# Reworking an antibody Fv against a DUF4242 protein

The target is a DUF4242 domain-containing protein from Pseudonocardiaceae: MSDPWLLIEVLDGEVPASEWRRAHGEAFLNAAIAERAVRWSWRVHRRGVVFEIAFRTERIRDEFRSRSSIKEALAAVPDPHYGLTIVPGGGD

The starting Fv is: VH: QVQLQQSGPRLVRPSQTLSLTCAISGDSVTYRLRVWSWIRQSPSRGLEWLGRTFYFNQWYNDYAVSVKSRITVNPDTSRNQFTLQLNSVTPEDTALYYCARGDLEDSNSLFEYWGQGTLVTVSS VL: QSALTQPASVSGSPGQSITISCTGTSSDIGSTFGVTWYQQHPDKAPKVLLYYVDERPSGVSSRFSGSKSGNTASLTISGLQAEDQADYHCSSFGSDEFAVFGGGTKLTVL

Computed backbone of the complex, before any changes:
Amino acid sequence: MSDPWLLIEVLDGEVPASEWRRAHGEAFLNAAIAERAVRWSWRVHRRGVVFEIAFRTERIRDEFRSRSSIKEALAAVPDPHYGLTIVPGGGD
Amino acid sequence: QVQLQQSGPRLVRPSQTLSLTCAISGDSVTYRLRVWSWIRQSPSRGLEWLGRTFYFNQWYNDYAVSVKSRITVNPDTSRNQFTLQLNSVTPEDTALYYCARGDLEDSNSLFEYWGQGTLVTVSS
Amino acid sequence: QSALTQPASVSGSPGQSITISCTGTSSDIGSTFGVTWYQQHPDKAPKVLLYYVDERPSGVSSRFSGSKSGNTASLTISGLQAEDQADYHCSSFGSDEFAVFGGGTKLTVL
Repeated sequence: MSDPWLLIEVLDGEVPASEWRRAHGEAFLNAAIAERAVRWSWRVHRRGVVFEIAFRTERIRDEFRSRSSIKEALAAVPDPHYGLTIVPGGGD
Repeated sequence: QVQLQQSGPRLVRPSQTLSLTCAISGDSVTYRLRVWSWIRQSPSRGLEWLGRTFYFNQWYNDYAVSVKSRITVNPDTSRNQFTLQLNSVTPEDTALYYCARGDLEDSNSLFEYWGQGTLVTVSS
Repeated sequence: QSALTQPASVSGSPGQSITISCTGTSSDIGSTFGVTWYQQHPDKAPKVLLYYVDERPSGVSSRFSGSKSGNTASLTISGLQAEDQADYHCSSFGSDEFAVFGGGTKLTVL
């Protein structure tokens, strides 16, 4: 059994994903700390950024996704139609 | 130019408390995005993360399961340092102890700055 | 007992290439998160050699490279030199730990 995790990929759009991260990245750190996440990291690639995060339980992962600050950030991604990918994994 | 300077006793008797200090220069124990950890090294267990403290609007602590009933890591903001206390030590706690700085925002297992190490022997 | 498995020792001659493995689980090495490699010379603190699998900090020779496949990460040292003789540690995440380490590999350069 692995820790539940979430991968959030945000692609460049009208503005670079790096600018989106600059504007909203602290919300992700706040959420990770508040939910006592196991681990997290930001990665940069040619077309955008990726936030990876692991949780103690699937319930905590669901709570993370439900936070207003996280929803607000995800609603503000540069390309809301094609530039946001969220992949859950791990758990049971 | 960040430096972590360790201090503390090298010999501790069984059942006593092991106490170590890590003094910080070139940085602040209260700066955001810093994580202050203790890691020990022994021939039988290799490197072993013990615990951490960090400031993010308030102080947080995380401790390894193997020691969490006995460990405390505290900041000392007035002296710009952080400490390790490990209670009820046994000879199994004999190890080379390091303090280390990590990064809260990117991988929290990446330790770029380490203290010089303090060899602590637990014996009677 | 280490959370990550490394060979206890490896050896090679100057100029050769060697590979050190680090095997974990799907929740650490096998996850999407990175792995960090440390080099440790005698009586010295560990030093970051690679992070995020294959990223090198400034000042680390391109002779050091990393890769990951499944639950196993690998450190490859090409063109072995005498100063590469050291202990090498891998690190990743654990379920309730913010860092877990391999048992370490002693590299001897003959």

The site combines a helical surface (R21, E26, L29, N30, I33) with strands carrying V38 through V44 and E52. Broadly, the heavy chain covers the helical side, W40 and W42, while the light chain lies around R39, R43 and E52.

Antibody residues are labelled heavy or light and numbered sequentially along each chain; unlabelled residues are the target's. Every structure, gain, loss and tie here is computed rather than measured. Each candidate is built on the incumbent, the best design so far.

## Heavy L33I/R52L/F54H

Heavy F54 rests against I33, while heavy L33 and heavy R52 graze L29 and W40, respectively. The candidate ranks far lower than the start and has no reliable pose. Polar histidine may suit I33 poorly, though any of the replacements could be responsible.

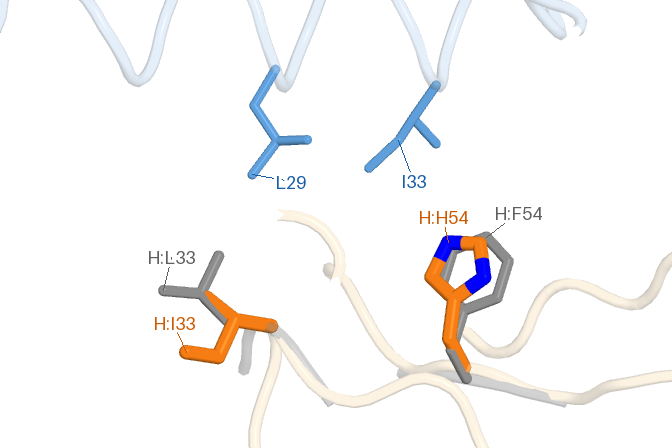
Heavy F54H/L33I overlaid on the earlier pose near L29 and I33, with old side chains gray, new ones orange and target residues blue. Here and below, any dashes link polar atoms that lie close in one sampled model; the description keeps to bonds found in a majority of the models.

## Heavy L104W, light T32R/G94Y

Heavy L104 nestles among L29, I33 and W40; light T32 brushes E52, and light G94 brushes V38 and R39. The calculation strongly disfavors this set and cannot place it confidently. All three residues grow, so crowding is plausible.

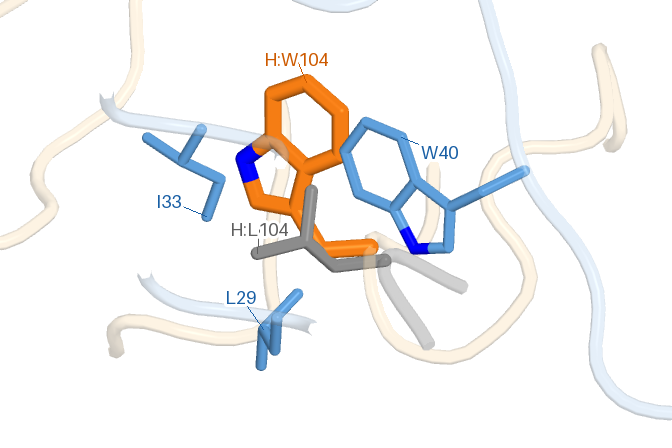
Heavy L104W beside L29, I33 and W40.

## Heavy F54I, light S27L/S95L

Heavy F54 meets I33, light S27 makes a backbone hydrogen bond with R39, and light S95 skims D3, V38 and R56. The result scores far below the start, without a dependable pose. Leucines may fit badly in the serines' largely charged surroundings.

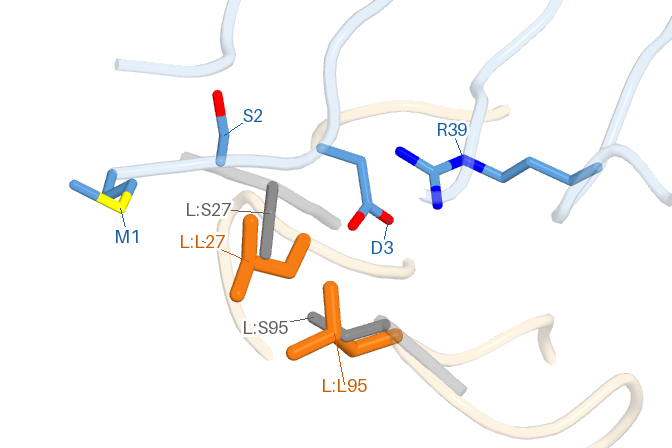
Light S27L/S95L with M1, S2, D3 and R39.

## Heavy R52V/N108Y, light F93E

Light F93 lies against R39. Heavy R52 and heavy N108 just reach W40, the latter also R39. These replacements are predicted to destabilize the complex severely, and no clear pose emerges. Glutamate might seem a natural partner for arginine, but R39 may prefer an aromatic face.

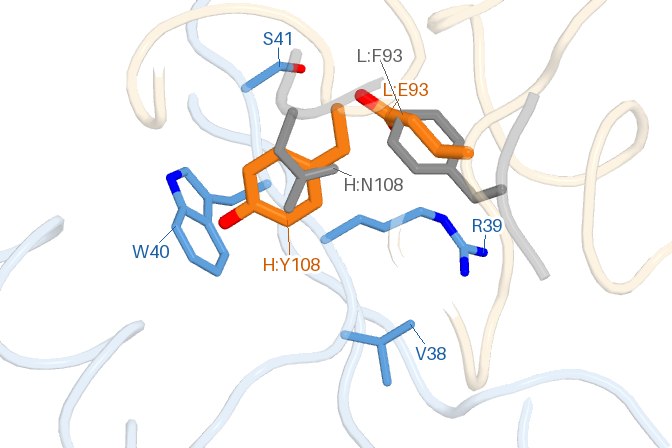
Heavy N108Y and light F93E overlaid on the earlier pose near R39 and W40.

## Heavy F54M/N108V, light F93D

Two rings go, heavy F54 from I33 and light F93 from R39, along with the marginal heavy N108. The candidate ranks far lower, its placement uncertain. Lost aromatic packing is a reasonable guess.

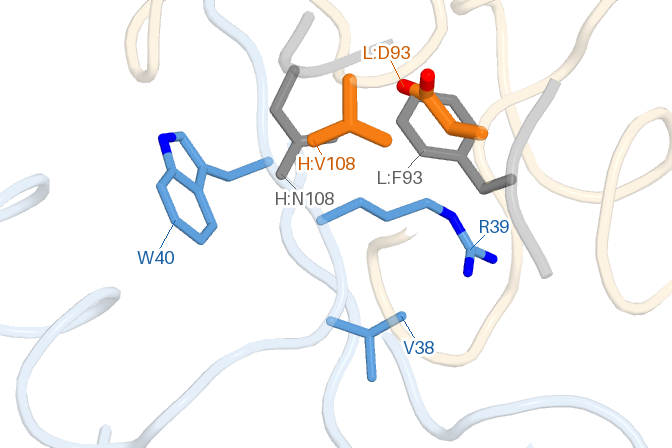
Light F93D and heavy N108V overlaid on the earlier pose near V38, R39 and W40.

## Heavy Y31H/N108P, light F98Y

Heavy Y31 has no lasting contact, heavy N108 grazes R39 and W40, and light F98 covers V38. The modelled interaction is essentially unchanged, so the start remains the incumbent. Proline now presses on R39, the new tyrosine only skims V38 and its surroundings, and histidine stays uninvolved. A gain and a loss may cancel.

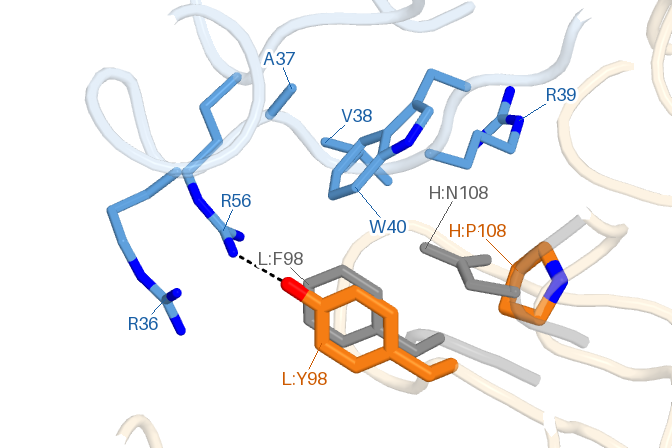
Light F98Y and heavy N108P around V38, R39, W40 and R56.

## Heavy F56Y/S107N/N108P

Heavy F56 lies across L29, N30 and I33, while heavy S107 and heavy N108 sit loosely along R39 to S41. This candidate scores above the start and becomes the incumbent.

Tyrosine keeps the helix packing and adds a hydrogen bond to E26, as suits a ring with a polar tip. Proline again meets R39 and may stiffen CDR-H3; asparagine only brushes S41. Elsewhere, light S27 gains a bond to the M1 backbone, and heavy F54 and heavy L104 lose their packing on I33. The hydroxyl is an attractive explanation, but it is not tested alone.

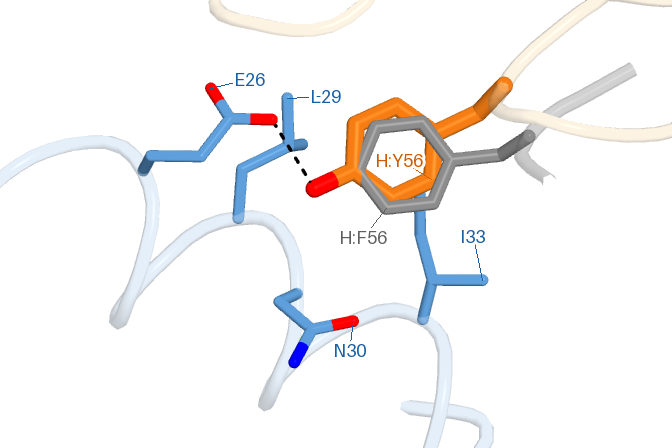
Heavy F56Y against E26, L29, N30 and I33.

## Heavy E105S/D106T, light D96G

In the incumbent, heavy E105 forms a salt bridge with R21 and pairs backbones with W42. Heavy D106 grazes W40 and S41, and light D96 forms a salt bridge with R56. Removing all three acids is predicted to stabilize the complex, and the set is carried forward.

Heavy T106 takes over the W42 backbone pairing and hydrogen-bonds to R21, while light G96 makes a backbone bond with D3. Heavy L104 regains I33, heavy N107 settles on S41, and heavy P108 shifts from R39 to W40. A better-seated CDR-H3 may outweigh the lost salt bridges.

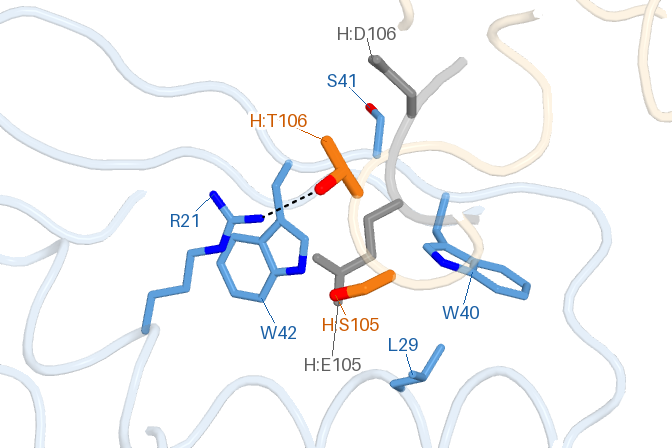
Heavy E105S/D106T near R21, W40, S41 and W42.

## Heavy Y56G/N107S, light F93H

Heavy Y56 covers the helix, now hydrogen-bonding to N30; heavy N107 contacts S41, and light F93 contacts R39. The modelled interaction gets much weaker, with no trustworthy pose. Glycine leaves no side chain to cover L29 and I33, which probably contributes.

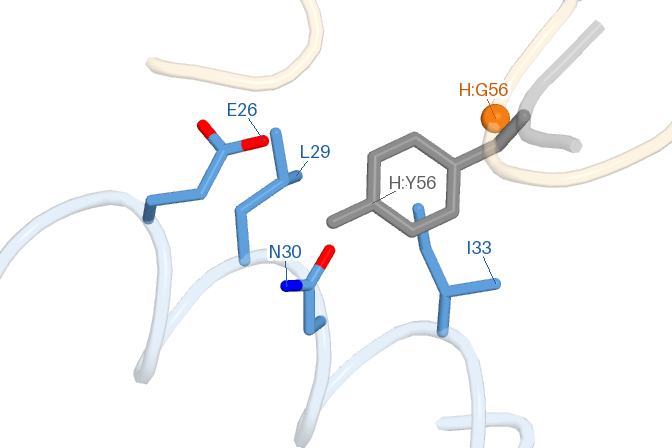
Heavy Y56G beside E26, L29, N30 and I33.

## Heavy L33G, light S27H/F93T

Heavy L33 skims L29, light S27 rests on S2, and light F93 on R39. The candidate ranks far below the incumbent. Histidine nevertheless engages M1 and S2, and threonine hydrogen-bonds to R39, while glycine makes no steady contact and light G96 loses D3. These contacts hardly explain so large a drop, though the missing phenyl ring may matter.

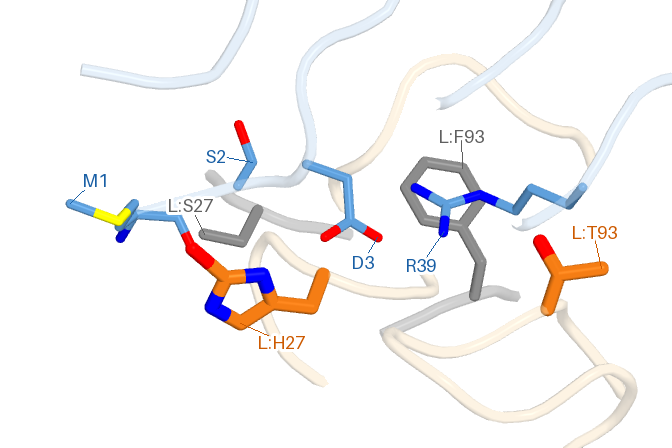
Light S27H/F93T with M1, S2, D3 and R39.

## Heavy T106Q, light F93R/S95G

Heavy T106 holds R21 and W42, light F93 meets R39, and light S95 now bonds to the M1 backbone. The combination is heavily disfavored by the calculation, and its pose is unresolved. Arginine beside R39 could be repulsive, and glutamine may be too long to mimic threonine.

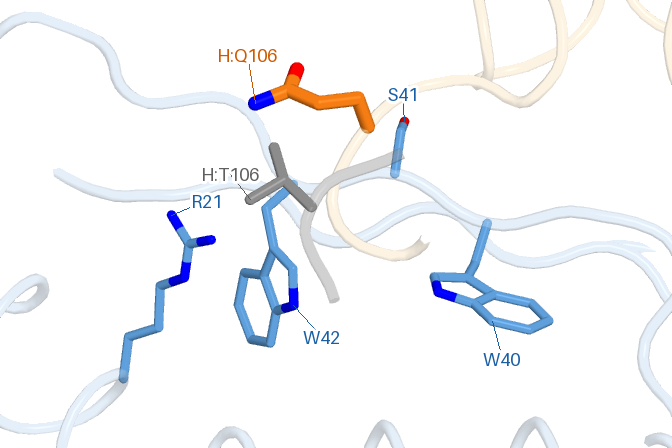
Heavy T106Q overlaid on the earlier pose near R21 and W42.

## Heavy T30S, light G34I/E55Q

Heavy T30 has no steady partner, light G34 just reaches E52, and light E55 forms a salt bridge with R43. The modelled interaction gets stronger, making this the incumbent.

Isoleucine packs against R39, W40, S41 and E52, apparently filling space that glycine leaves empty. Glutamine stays on R43 without the charge pair, and serine remains out of contact. Light Y52 gains S41, although contacts with S2 and D3 and the packing of light F33 on E52 lapse. The filled gap is the likeliest cause, but it is not isolated.

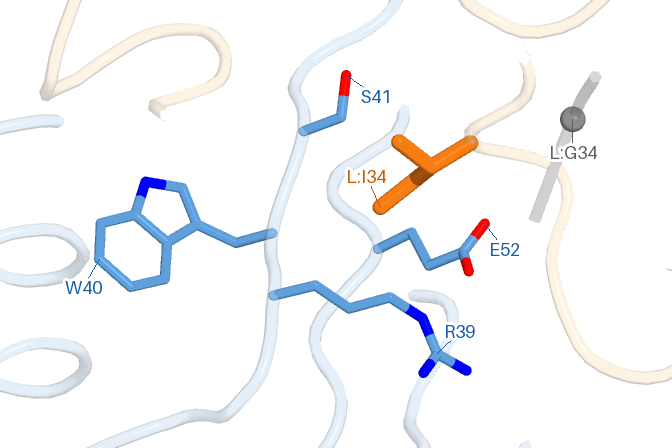
Light G34I among R39, W40, S41 and E52.

## Heavy P108F, light Y52E/F93E

Heavy P108 sits on W40 and light F93 on R39; light Y52 spans S41, R43 and E52, hydrogen-bonding to the last. This set scores far below the incumbent and finds no convincing pose. It strips two rings from the strands and may set an acid against E52.

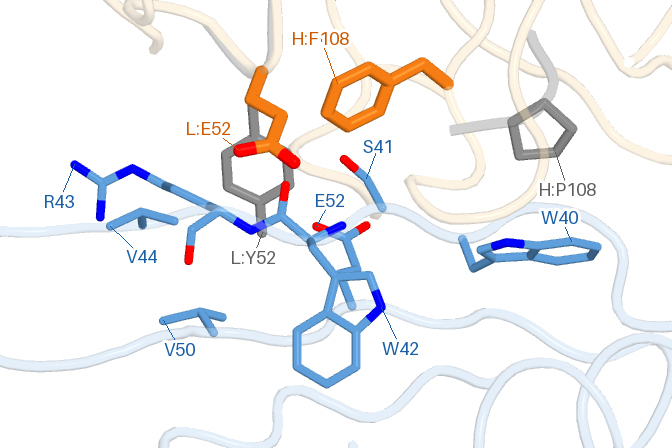
Light Y52E and heavy P108F overlaid on the earlier pose near W40, S41, R43 and E52.

## Heavy S105D/T106Y, light I34Y

Heavy S105 has a backbone bond with W40, heavy T106 links R21 and W42, and light I34 occupies the space by S41. A large destabilization is predicted, with no reliable geometry. The tyrosines may be too big for these positions.

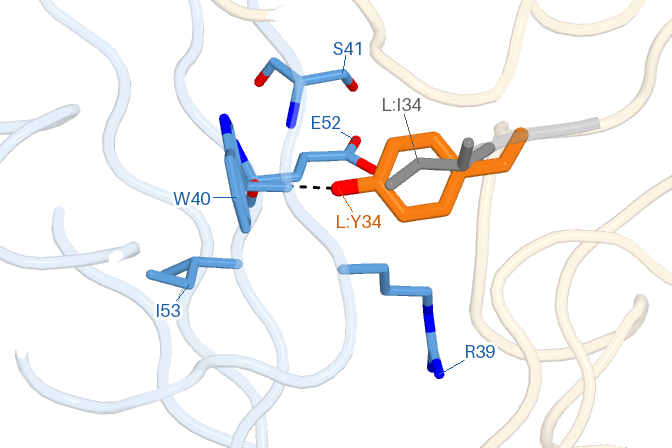
Light I34Y beside R39, W40, S41 and E52.

## Heavy S105A, light S27G/S31D

These serines make backbone-mediated hydrogen bonds with W40, M1 and R39, respectively. The candidate ranks lower. Aspartate keeps the R39 bond and adds contacts with S2 and W5, but alanine and glycine lose their bonds, which may cost more.

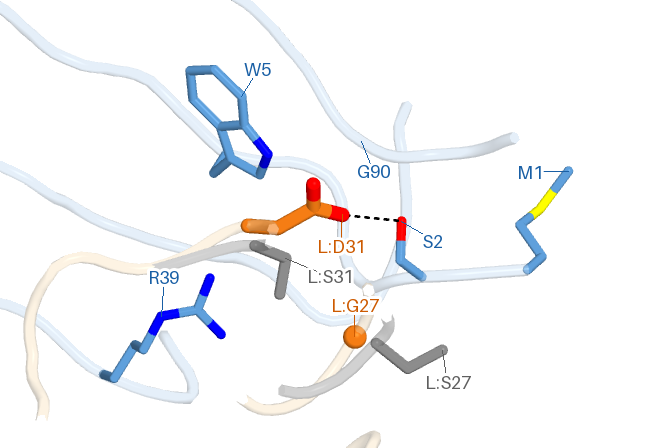
Light S31D/S27G near M1, S2, W5 and R39.

## Light T32D/Y52D/D54Q

Light T32 hydrogen-bonds to R39 and E52, light Y52 also bonds to E52, and light D54 grazes R43. The calculation strongly disfavors the change and leaves the pose undetermined. Two new carboxylates near E52 would plausibly repel it.

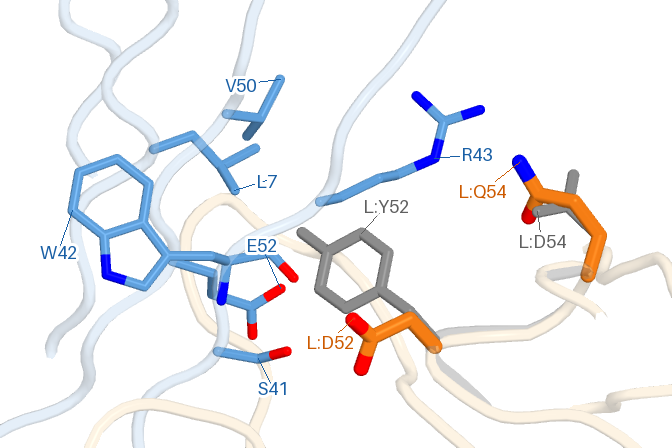
Light Y52D/D54Q overlaid on the earlier pose near S41, R43 and E52.

## Light S27H/F33L/F93M

Light S27 bonds to the M1 backbone, light F33 touches L7 and has a backbone bond with E52, and light F93 covers R39. The modelled interaction weakens greatly. Histidine engages M1 and S2, and methionine still meets R39, but leucine loses L7. The bonds from heavy T106 to R21 and light Y52 to E52 also disappear, suggesting a wider shift.

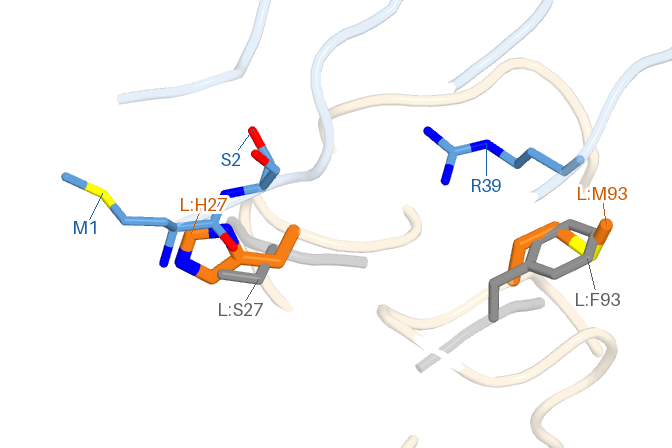
Light S27H/F93M with M1, S2 and R39.

## Heavy T106L, light S26N/S27I

Heavy T106 bonds to R21 and W42, light S26 brushes S2, and light S27 bonds to M1. The result scores far below the incumbent. Leucine keeps neither bond, isoleucine trades the M1 bond for packing on S2, and asparagine has no steady partner. Heavy L104 also leaves L29 and I33, so CDR-H3 may be unseated.

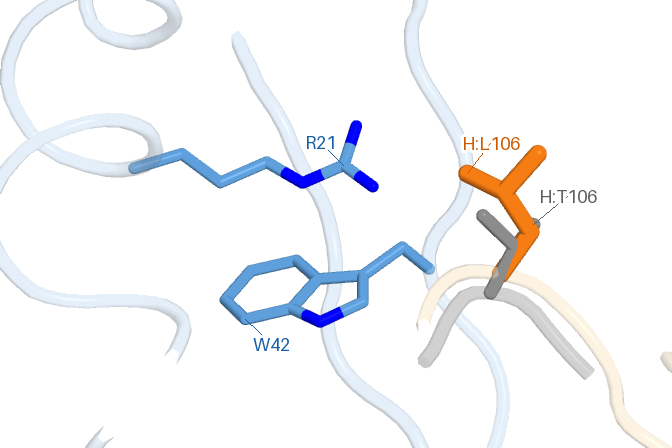
Heavy T106L beside R21 and W42.

## The final design and what the target wants

The best design carries heavy F56Y/S107N/N108P, then heavy E105S/D106T with light D96G, then heavy T30S with light G34I/E55Q. It ranks far higher than the start, with a moderately confident predicted interface.

Its sequence is: VH: QVQLQQSGPRLVRPSQTLSLTCAISGDSVSYRLRVWSWIRQSPSRGLEWLGRTFYYNQWYNDYAVSVKSRITVNPDTSRNQFTLQLNSVTPEDTALYYCARGDLSTNPSLFEYWGQGTLVTVSS VL: QSALTQPASVSGSPGQSITISCTGTSSDIGSTFIVTWYQQHPDKAPKVLLYYVDQRPSGVSSRFSGSKSGNTASLTISGLQAEDQADYHCSSFGSGEFAVFGGGTKLTVL

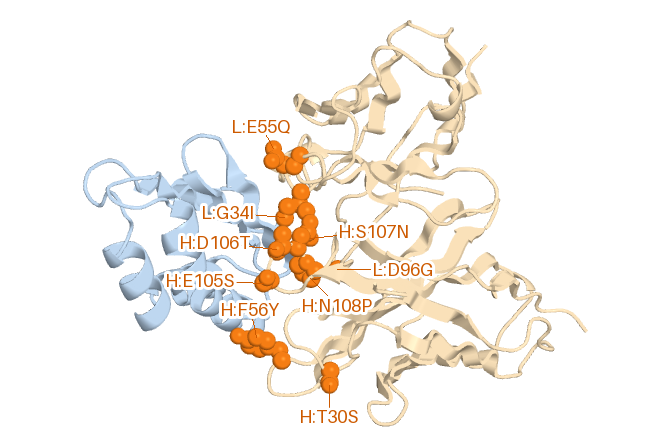
The final complex, with the target pale blue, the binder pale orange and side chains that differ from the start as orange spheres.

Since replacements always come in groups, the preferences at single positions are inferences. On the helix, the predictions favor nonpolar cover with polar edges: tyrosine at heavy 56 and leucine at heavy 104 over L29 and I33, with heavy R32 pairing with E26. Along W40 to W42, they favor a compact CDR-H3, with a small polar threonine at heavy 106 and proline at heavy 108.

In the light chain, they favor a medium aliphatic residue at light 34, tyrosine at light 52, phenylalanine at light 93 against R39, and serine at light 27. Every candidate that replaces light F93 ranks far lower.

The calculations argue against removing these rings, adding acids near E52, or putting bulkier residues at heavy 104, heavy 106 or light 34. Salt bridges to R21, R43 and R56 appear expendable when close packing and hydrogen bonds take their place.